Target, the bacterial large ribosomal subunit protein uL18: MKRLIAQAKRRQKRKLRIRSVVKGTAEQPRLSVFKSNKHFSAQAIDDLKGVTLASISDLEKELKITSTNVEGVKALGKELGKRLKEKNIMNVVFDRNGFVYHGVIKSFADAVREAGIKF

Starting binder, a nanobody (VHH) of 124 residues: QVQLVESGGGLVQPGGSLRLSCAASGFTLNNYDVAWFRQAPGKEREGVSWLLSINGGTTYVDSVKDRFTISRHNANNTVYLQMNMLKPEDTAIYYCAAWELYPGPGYNGGYQYWGQGTQVTVSS

Predicted complex (target, then binder):
Amino acid sequence: MKRLIAQAKRRQKRKLRIRSVVKGTAEQPRLSVFKSNKHFSAQAIDDLKGVTLASISDLEKELKITSTNVEGVKALGKELGKRLKEKNIMNVVFDRNGFVYHGVIKSFADAVREAGIKF
Amino acid sequence: QVQLVESGGGLVQPGGSLRLSCAASGFTLNNYDVAWFRQAPGKEREGVSWLLSINGGTTYVDSVKDRFTISRHNANNTVYLQMNMLKPEDTAIYYCAAWELYPGPGYNGGYQYWGQGTQVTVSS
């Protein structure tokens, strides 16, 4: 009896180690970023409806991104900002997905802001 | 073949509990954000709970907060939704959805994979 209750409490505590997750909406989508050693992508997500409103990836050949360094992600951020404005999206909530806010993540975010997107 | 299959729905009295399962085949869920959505009769589909793949972060709509818990069990490649203190307004078809963390070129939509749904009915 006590062992089963203790197991349930430990399991619940692990689940309650919750990073507060920002939910995106159509008016203020969640700008979710992903970074790996070679690739960078982002999506502006309406979590309430379960749709992505705009996205960007270094794998898009027309963008001619050869490296996902600071310069490459600035180009991605500028283009995403344009795509957002084309859909009348001027505000987002930034979700860095646990990545530290510096380096390429910060450079991407700065480029999106420079394109006129508030967050 | 990529597939999500929901199970665990059913008829339950108010105040009862159910655990929904979302089993994935053809891919590994730990690389995906996973969410539960629901659609009540005559209403639009709405998000209920989200589990982020990278950091395990969870969130819920206010109406189910502290009653529902989303969790991942990697050994079974399954995500669960534990639903406690169920109310008649929780009656809906519940859908599991997964969103790929880095979609390839040409991706242009929301959640990429959806299950067929499982009915939850909360009734006296």

The site on uL18 spanned strand residues Arg30, Phe34, Ser41 to Gln43, Ile45, Gly50 to Thr52 and Ser55 to Ser57. Loops contributed Ile18 to Val21, Lys23, Asp47 to Lys49, Asn97 and Gly98. Numbering runs sequentially along each chain and follows no antibody scheme.

All structures and binding effects described here were computed, not measured. Each variant was built on, and compared with, the best design so far, called the template. The first template was the starting nanobody, which could not be placed reliably on the target.

## Variant 1: position 110

Changing glycine 110 to proline in CDR3 left predicted binding about the same. Proline restricts a backbone that glycine leaves flexible, but neither version settled on the target, and the substitution was dropped.

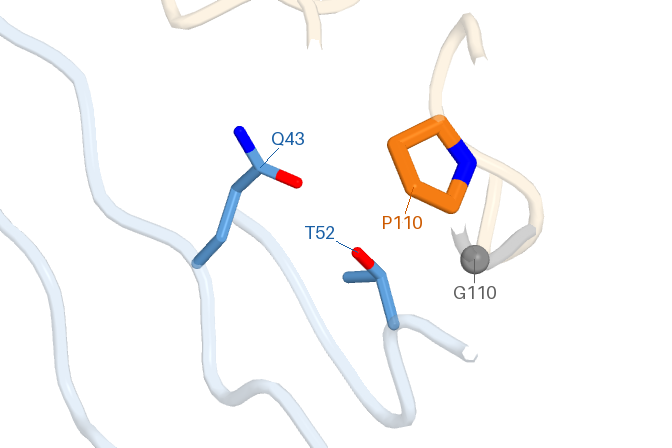
Glycine 110 to proline near target Gln43 and Thr52, with the old binder overlaid on the new pose (old side chain gray, new orange, target residues blue). In every panel, a dashed line is a polar contact in that particular model; the discussion ignores those that don't recur across predictions.

## Variant 2: positions 99 and 110

Tryptophan 99 to arginine and glycine 110 to arginine, both in CDR3, were together predicted to weaken binding. Added positive charge might suit this basic target poorly, but there was no reliable pose to support that idea. The template stayed.

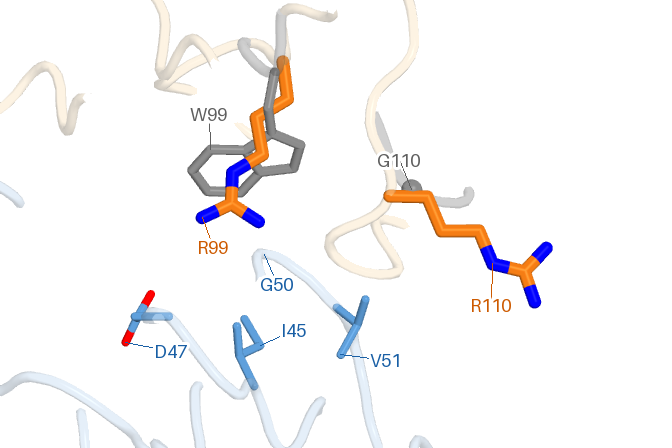
Tryptophan 99 to arginine and glycine 110 to arginine near target Ile45, Asp47, Gly50 and Val51, with the old binder overlaid on the new pose.

## Variant 3: position 50

Tryptophan 50 to tyrosine in CDR2 gave a poorer predicted binder. Neither design had a dependable placement, so contacts could not explain why the smaller aromatic ring fared worse. Trp50 was retained.

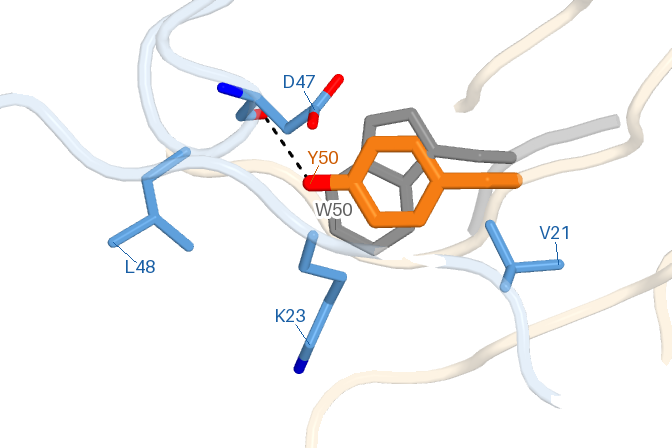
Tryptophan 50 to tyrosine beside target Val21, Lys23, Asp47 and Leu48.

## Variant 4: positions 59 and 99

Combining threonine 59 to valine in CDR2 with tryptophan 99 to aspartate in CDR3 was predicted to weaken binding. One removed a hydroxyl and the other traded a large ring for a short acid. The pose remained uncertain, neither could be singled out, and both were discarded.

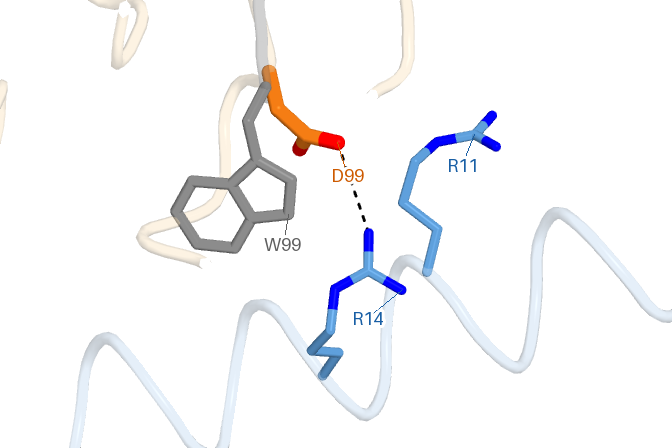
Tryptophan 99 to aspartate near target Arg11 and Arg14, with the old binder overlaid on the new pose.

## Variant 5: position 52

Leucine 52 to phenylalanine in CDR2 produced a better predicted binder. The nanobody now took up a defined position, with Phe52 resting against target Val21 and Arg30. A flat ring can cover both a valine and the long side chain of an arginine, which probably made it a better anchor than leucine. This variant became the template.

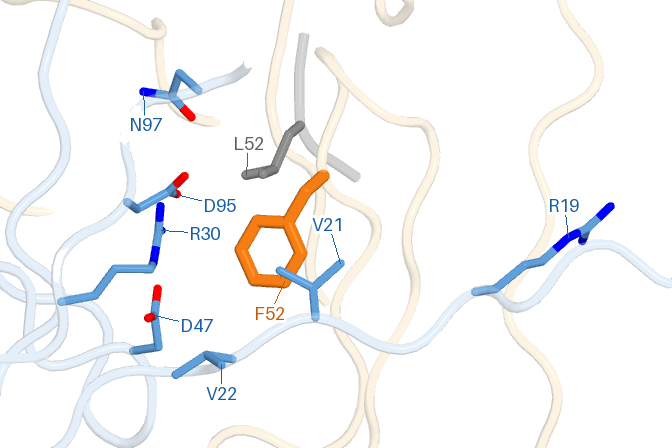
Leucine 52 to phenylalanine among target Arg19, Val21, Arg30, Asp47 and Asn97.

## Variant 6: position 57

Predicted binding was essentially unchanged by glycine 57 to serine in CDR2. The glycine had only grazed target Arg19 and Val21, whereas the serine leaned on Arg19. That small contact apparently added little, and the template was kept.

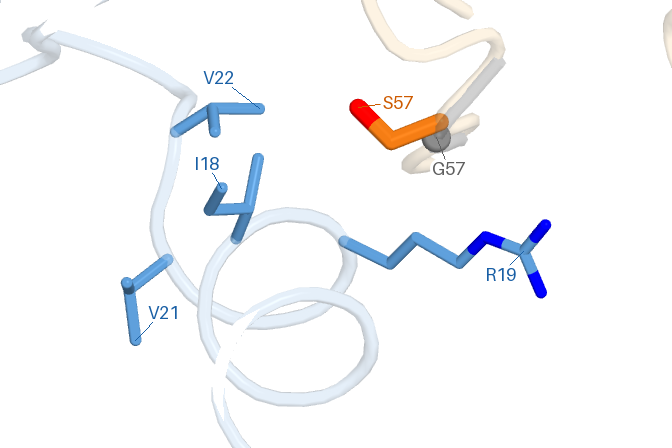
Glycine 57 to serine beside target Ile18, Arg19, Val21 and Val22.

## Variant 7: positions 50, 52 and 99

Tryptophan 50 to asparagine and phenylalanine 52 to aspartate in CDR2, with tryptophan 99 to glutamine in CDR3, gave a far poorer predicted binder.

In the template, Trp50 lay against target Lys23, Asp47 and Leu48 and hydrogen-bonded to the Asp47 backbone. Phe52 covered target Val21 and Arg30, while Trp99 only brushed Ile45 and Asp47. The variant lost its defined pose, plausibly because short polar groups could not replace the CDR2 rings, although no substitution was isolated. None was kept.

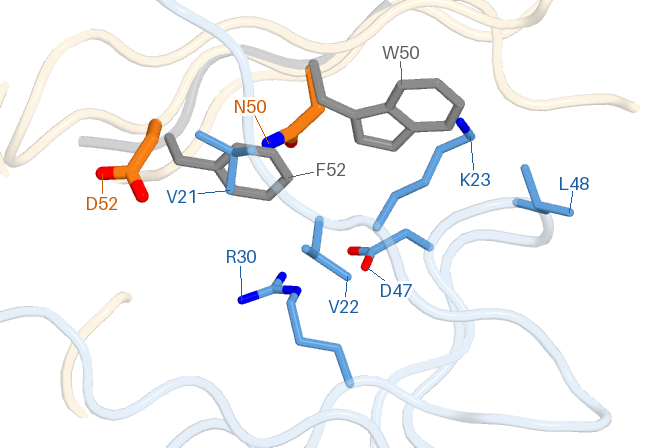
Tryptophan 50 to asparagine and phenylalanine 52 to aspartate, overlaid on the earlier pose near target Val21, Lys23, Arg30, Asp47 and Leu48.

## Variant 8: position 57

Glycine 57 to glutamine in CDR2 made no appreciable difference to predicted binding. Where glycine had skimmed the target, Gln57 lay along Ile18, Arg19 and Val21 and hydrogen-bonded to the Ile18 backbone. Elsewhere, binder Trp99 gained contact with target Gly50 as binder Tyr111 lost it. As with serine, more contact here brought no clear benefit, so the template stayed.

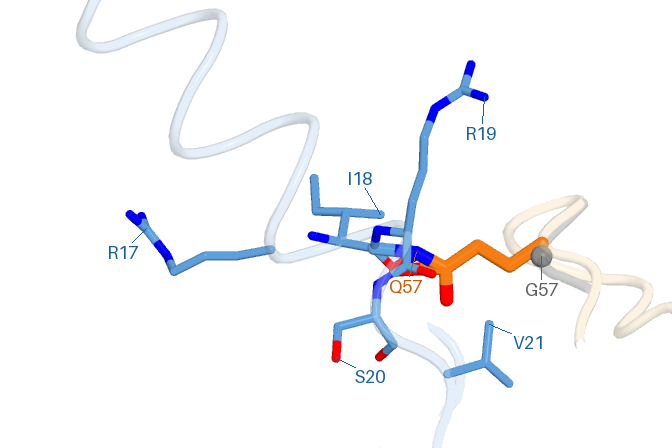
Glycine 57 to glutamine alongside target Arg17 to Val21.

## Variant 9: positions 56 and 59

Two CDR2 substitutions, glycine 56 to aspartate and threonine 59 to tyrosine, were predicted to weaken binding. Gly56 had made no lasting contact, while Thr59 sat against target Lys23. The variant could not be placed reliably. Tyrosine may have crowded the lysine, or the loop may have needed its flexible glycine. Both substitutions were dropped.

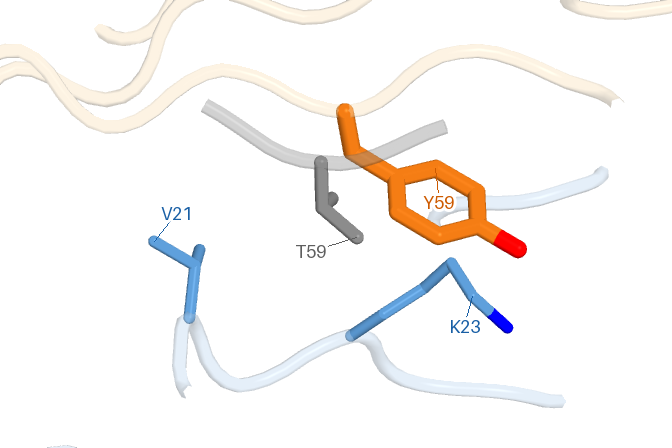
Threonine 59 to tyrosine next to target Val21 and Lys23.

## Variant 10: positions 101 and 103

With leucine 101 to phenylalanine and proline 103 to threonine in CDR3, the nanobody was a poorer predicted binder. Leu101 had lightly touched target Phe34 and Gln43, and Pro103 had rested on Gln43. Extra bulk or the loss of proline's rigidity may have disturbed the loop's fit, since the pose became uncertain. The template was retained.

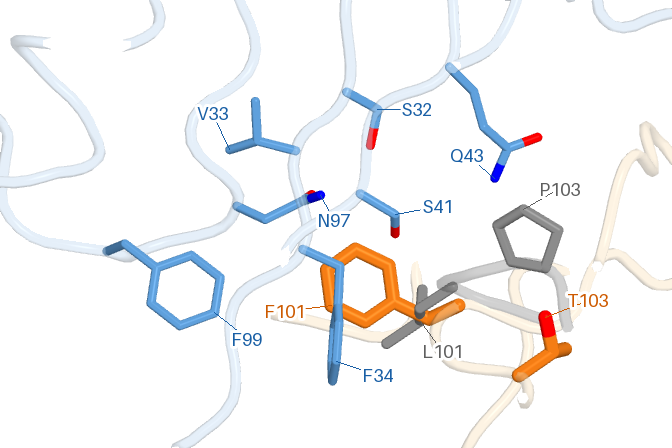
Leucine 101 to phenylalanine and proline 103 to threonine, overlaid on the earlier pose near target Phe34, Ser41, Gln43 and Asn97.

## Variant 11: position 59

Threonine 59 to arginine in CDR2 was predicted to weaken binding sharply. The threonine's contact with target Lys23 gave way to a complex with no settled arrangement. A long, positive side chain beside a lysine probably brought both crowding and repulsion, and crowding would also fit the earlier tyrosine variant. Thr59 stayed.

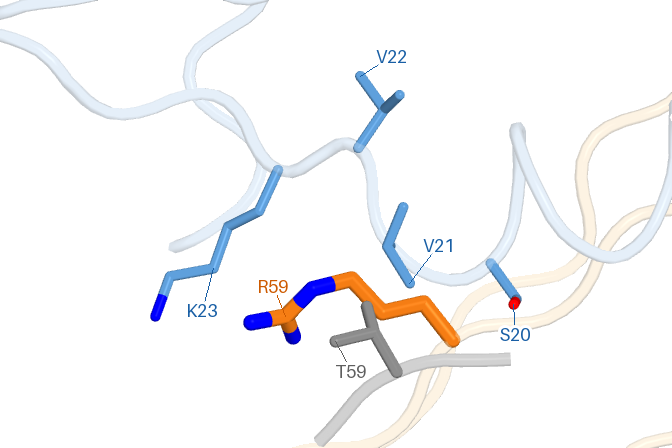
Threonine 59 to arginine near target Ser20, Val21, Val22 and Lys23.

## Variant 12: positions 102, 109 and 111

Tyrosine 102 to leucine, glycine 109 to threonine and tyrosine 111 to asparagine, all in CDR3, made a poorer predicted binder. Tyr102 had met target Phe34, and Gly109 had just reached target Thr52. Tyr111 had lain on target Gly50, with a hydrogen bond between their backbones.

No dependable pose remained. A glycine leaves a flat surface that suits a ring, so losing Tyr111 may have mattered, but the effects could not be separated. The set was discarded.

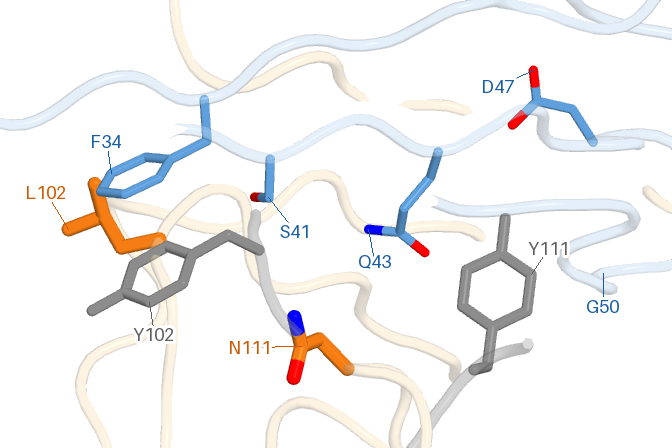
Tyrosine 102 to leucine and tyrosine 111 to asparagine, with target Phe34, Ser41, Gln43, Asp47 and Gly50.

## Variant 13: positions 52 and 106

Phenylalanine 52 to tryptophan in CDR2 and glycine 106 to proline in CDR3 were together predicted to strengthen binding. Trp52 kept the contacts with target Val21 and Arg30 and extended to Lys23 and Asp47. Position 106 had no steady contact before or after.

The broader ring offered the more direct explanation, but proline could have helped by stiffening CDR3, and neither was tested alone. Both entered the template.

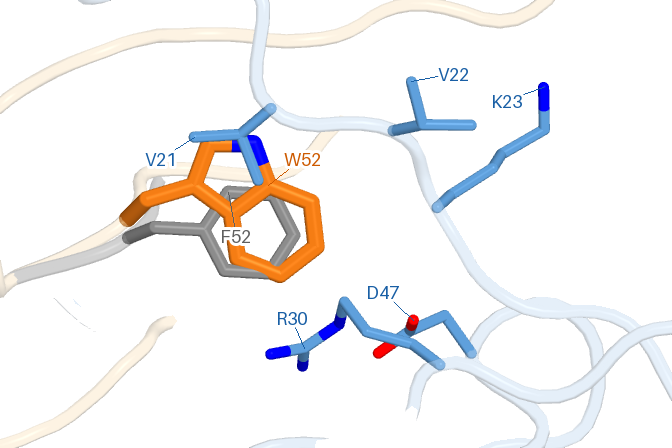
Phenylalanine 52 to tryptophan among target Val21, Lys23, Arg30 and Asp47.

## Variant 14: positions 50, 102 and 107

A much poorer predicted binder resulted from tryptophan 50 to arginine in CDR2 with tyrosine 102 to glutamate and tyrosine 107 to arginine in CDR3. Trp50 had engaged target Lys23, Asp47 and Leu48, including its hydrogen bond to the Asp47 backbone. Tyr102 had contacted target Phe34, and Tyr107 target Ser57.

With charges in place of these rings, the placement became unreliable. The result matched the other losses of Trp50, without proving that position responsible. The template stood.

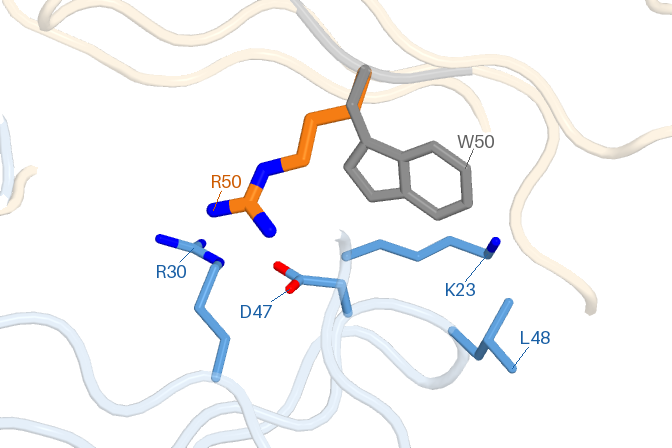
Tryptophan 50 to arginine, overlaid on the earlier pose near target Lys23, Arg30, Asp47 and Leu48.

## Variant 15: position 103

Proline 103 to tryptophan in CDR3 left predicted binding roughly level. In this template the proline had no persistent target contact, and the tryptophan only brushed target Phe34. Binder Asn55 meanwhile lost contact with target Ile18. The large ring seemed to find little to cover and was not adopted.

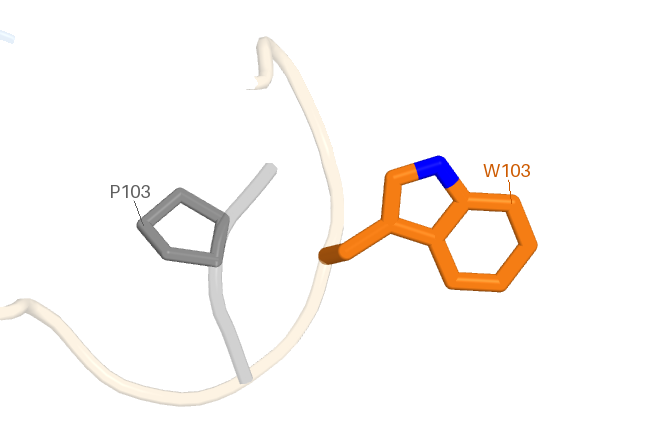
Proline 103 to tryptophan, with the old binder overlaid on the new pose and no target residue close enough to draw.

## Variant 16: positions 57, 99 and 102

Glycine 57 to serine in CDR2, with tryptophan 99 to glutamine and tyrosine 102 to arginine in CDR3, yielded a far better predicted binder.

Trp99 had pressed against target Arg30 and Ile45, whereas Gln99 hydrogen-bonded to Arg30, a natural partner for an amide oxygen. Arg102 lay against target Phe34 as tyrosine had, possibly adding attraction between its positive charge and the ring. Ser57 lightly touched target Ser20 and Val21, where glycine had made no steady contact. Binder Pro105 lost contact with target Leu59.

Serine alone had been neutral on an earlier template, which hinted at the CDR3 pair, but the gain could be assigned only to the set. Gln99 had also appeared in variant 7, so it evidently could not offset losing the CDR2 rings. All three substitutions were carried forward.

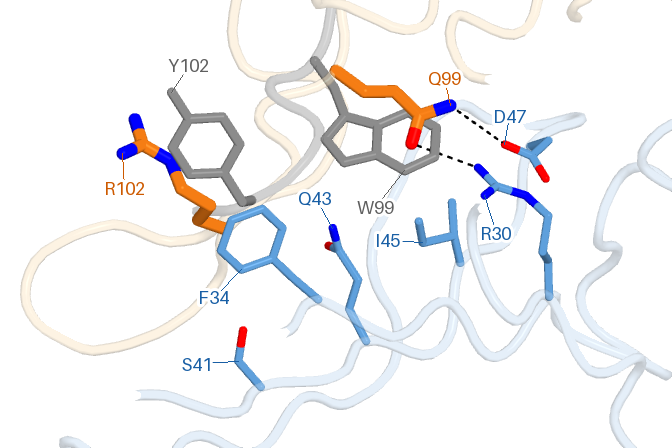
Tryptophan 99 to glutamine and tyrosine 102 to arginine near target Arg30, Phe34, Gln43 and Ile45.

## Variant 17: positions 30, 101 and 103

Asparagine 30 to aspartate in CDR1, with leucine 101 to isoleucine and proline 103 to tryptophan in CDR3, was predicted to weaken binding greatly. Asn30 had made no steady contact, and Leu101 had skimmed target Phe34 and Gln43. Pro103, however, now nestled against target Ser41, Ala42, Gln43 and Ser55.

The variant had no reliable pose. Tryptophan had been tolerated when position 103 stood clear of the target and may not have fitted this closer arrangement, though the other substitutions could also have contributed. The template was kept.

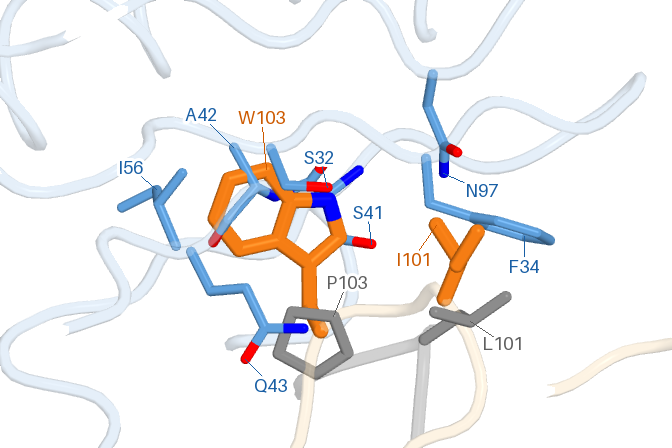
Proline 103 to tryptophan and leucine 101 to isoleucine, overlaid on the earlier pose near target Phe34, Ser41, Ala42 and Gln43.

## The best design

Variant 16 was the best overall: QVQLVESGGGLVQPGGSLRLSCAASGFTLNNYDVAWFRQAPGKEREGVSWLWSINGSTTYVDSVKDRFTISRHNANNTVYLQMNMLKPEDTAIYYCAAQELRPGPPYNGGYQYWGQGTQVTVSS

It differed from the start by Trp52, Ser57, Gln99, Arg102 and Pro106. It was a far better predicted binder, although its modelled interface carried only moderate confidence.

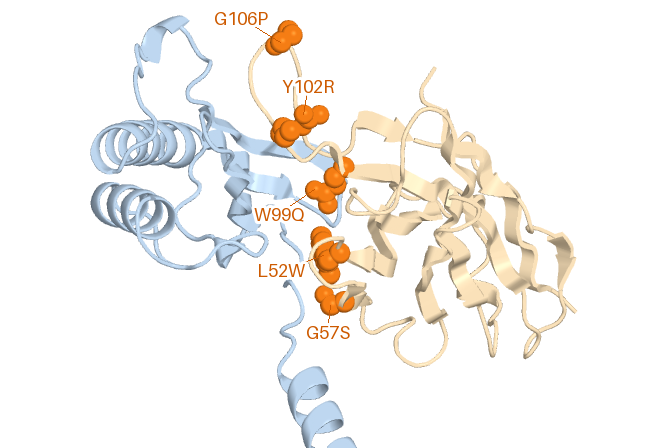
The whole final complex, with the target pale blue, the binder pale orange and side chains that differ from the start as orange spheres.

## What the predictions favored

In CDR2, the predictions favored broad aromatic rings: Trp50 against target Lys23, Asp47 and Leu48, and Trp52 over Val21, Lys23 and Arg30. A compact Thr59 fitted beside target Lys23 and hydrogen-bonded to the Val21 backbone. Binder Ile54 met target Asn97 and Gly98, and Asn55 bonded to the Arg19 backbone. Position 57 accepted glycine, serine or glutamine.

In CDR3, the favored combination placed a neutral hydrogen-bonding Gln99 at target Arg30, Arg102 on Phe34, a compact Pro103 by Ser41 to Gln43, and aromatic Tyr111 against Ile45, Asp47 and Gly50. The backbones of binder Glu100 and Gly110 bonded to target Gln43. In the framework, Phe37 covered target Lys49 and Gly50, and Gly47 paired with the Leu48 backbone, though neither was varied.

The predictions argued most directly against replacing Trp50 or putting arginine at 59. From combined substitutions only, they also disfavored tyrosine at 59, a short acid at 52, loss of the Tyr111 ring, and bulk at 103 once that residue sat close to the target.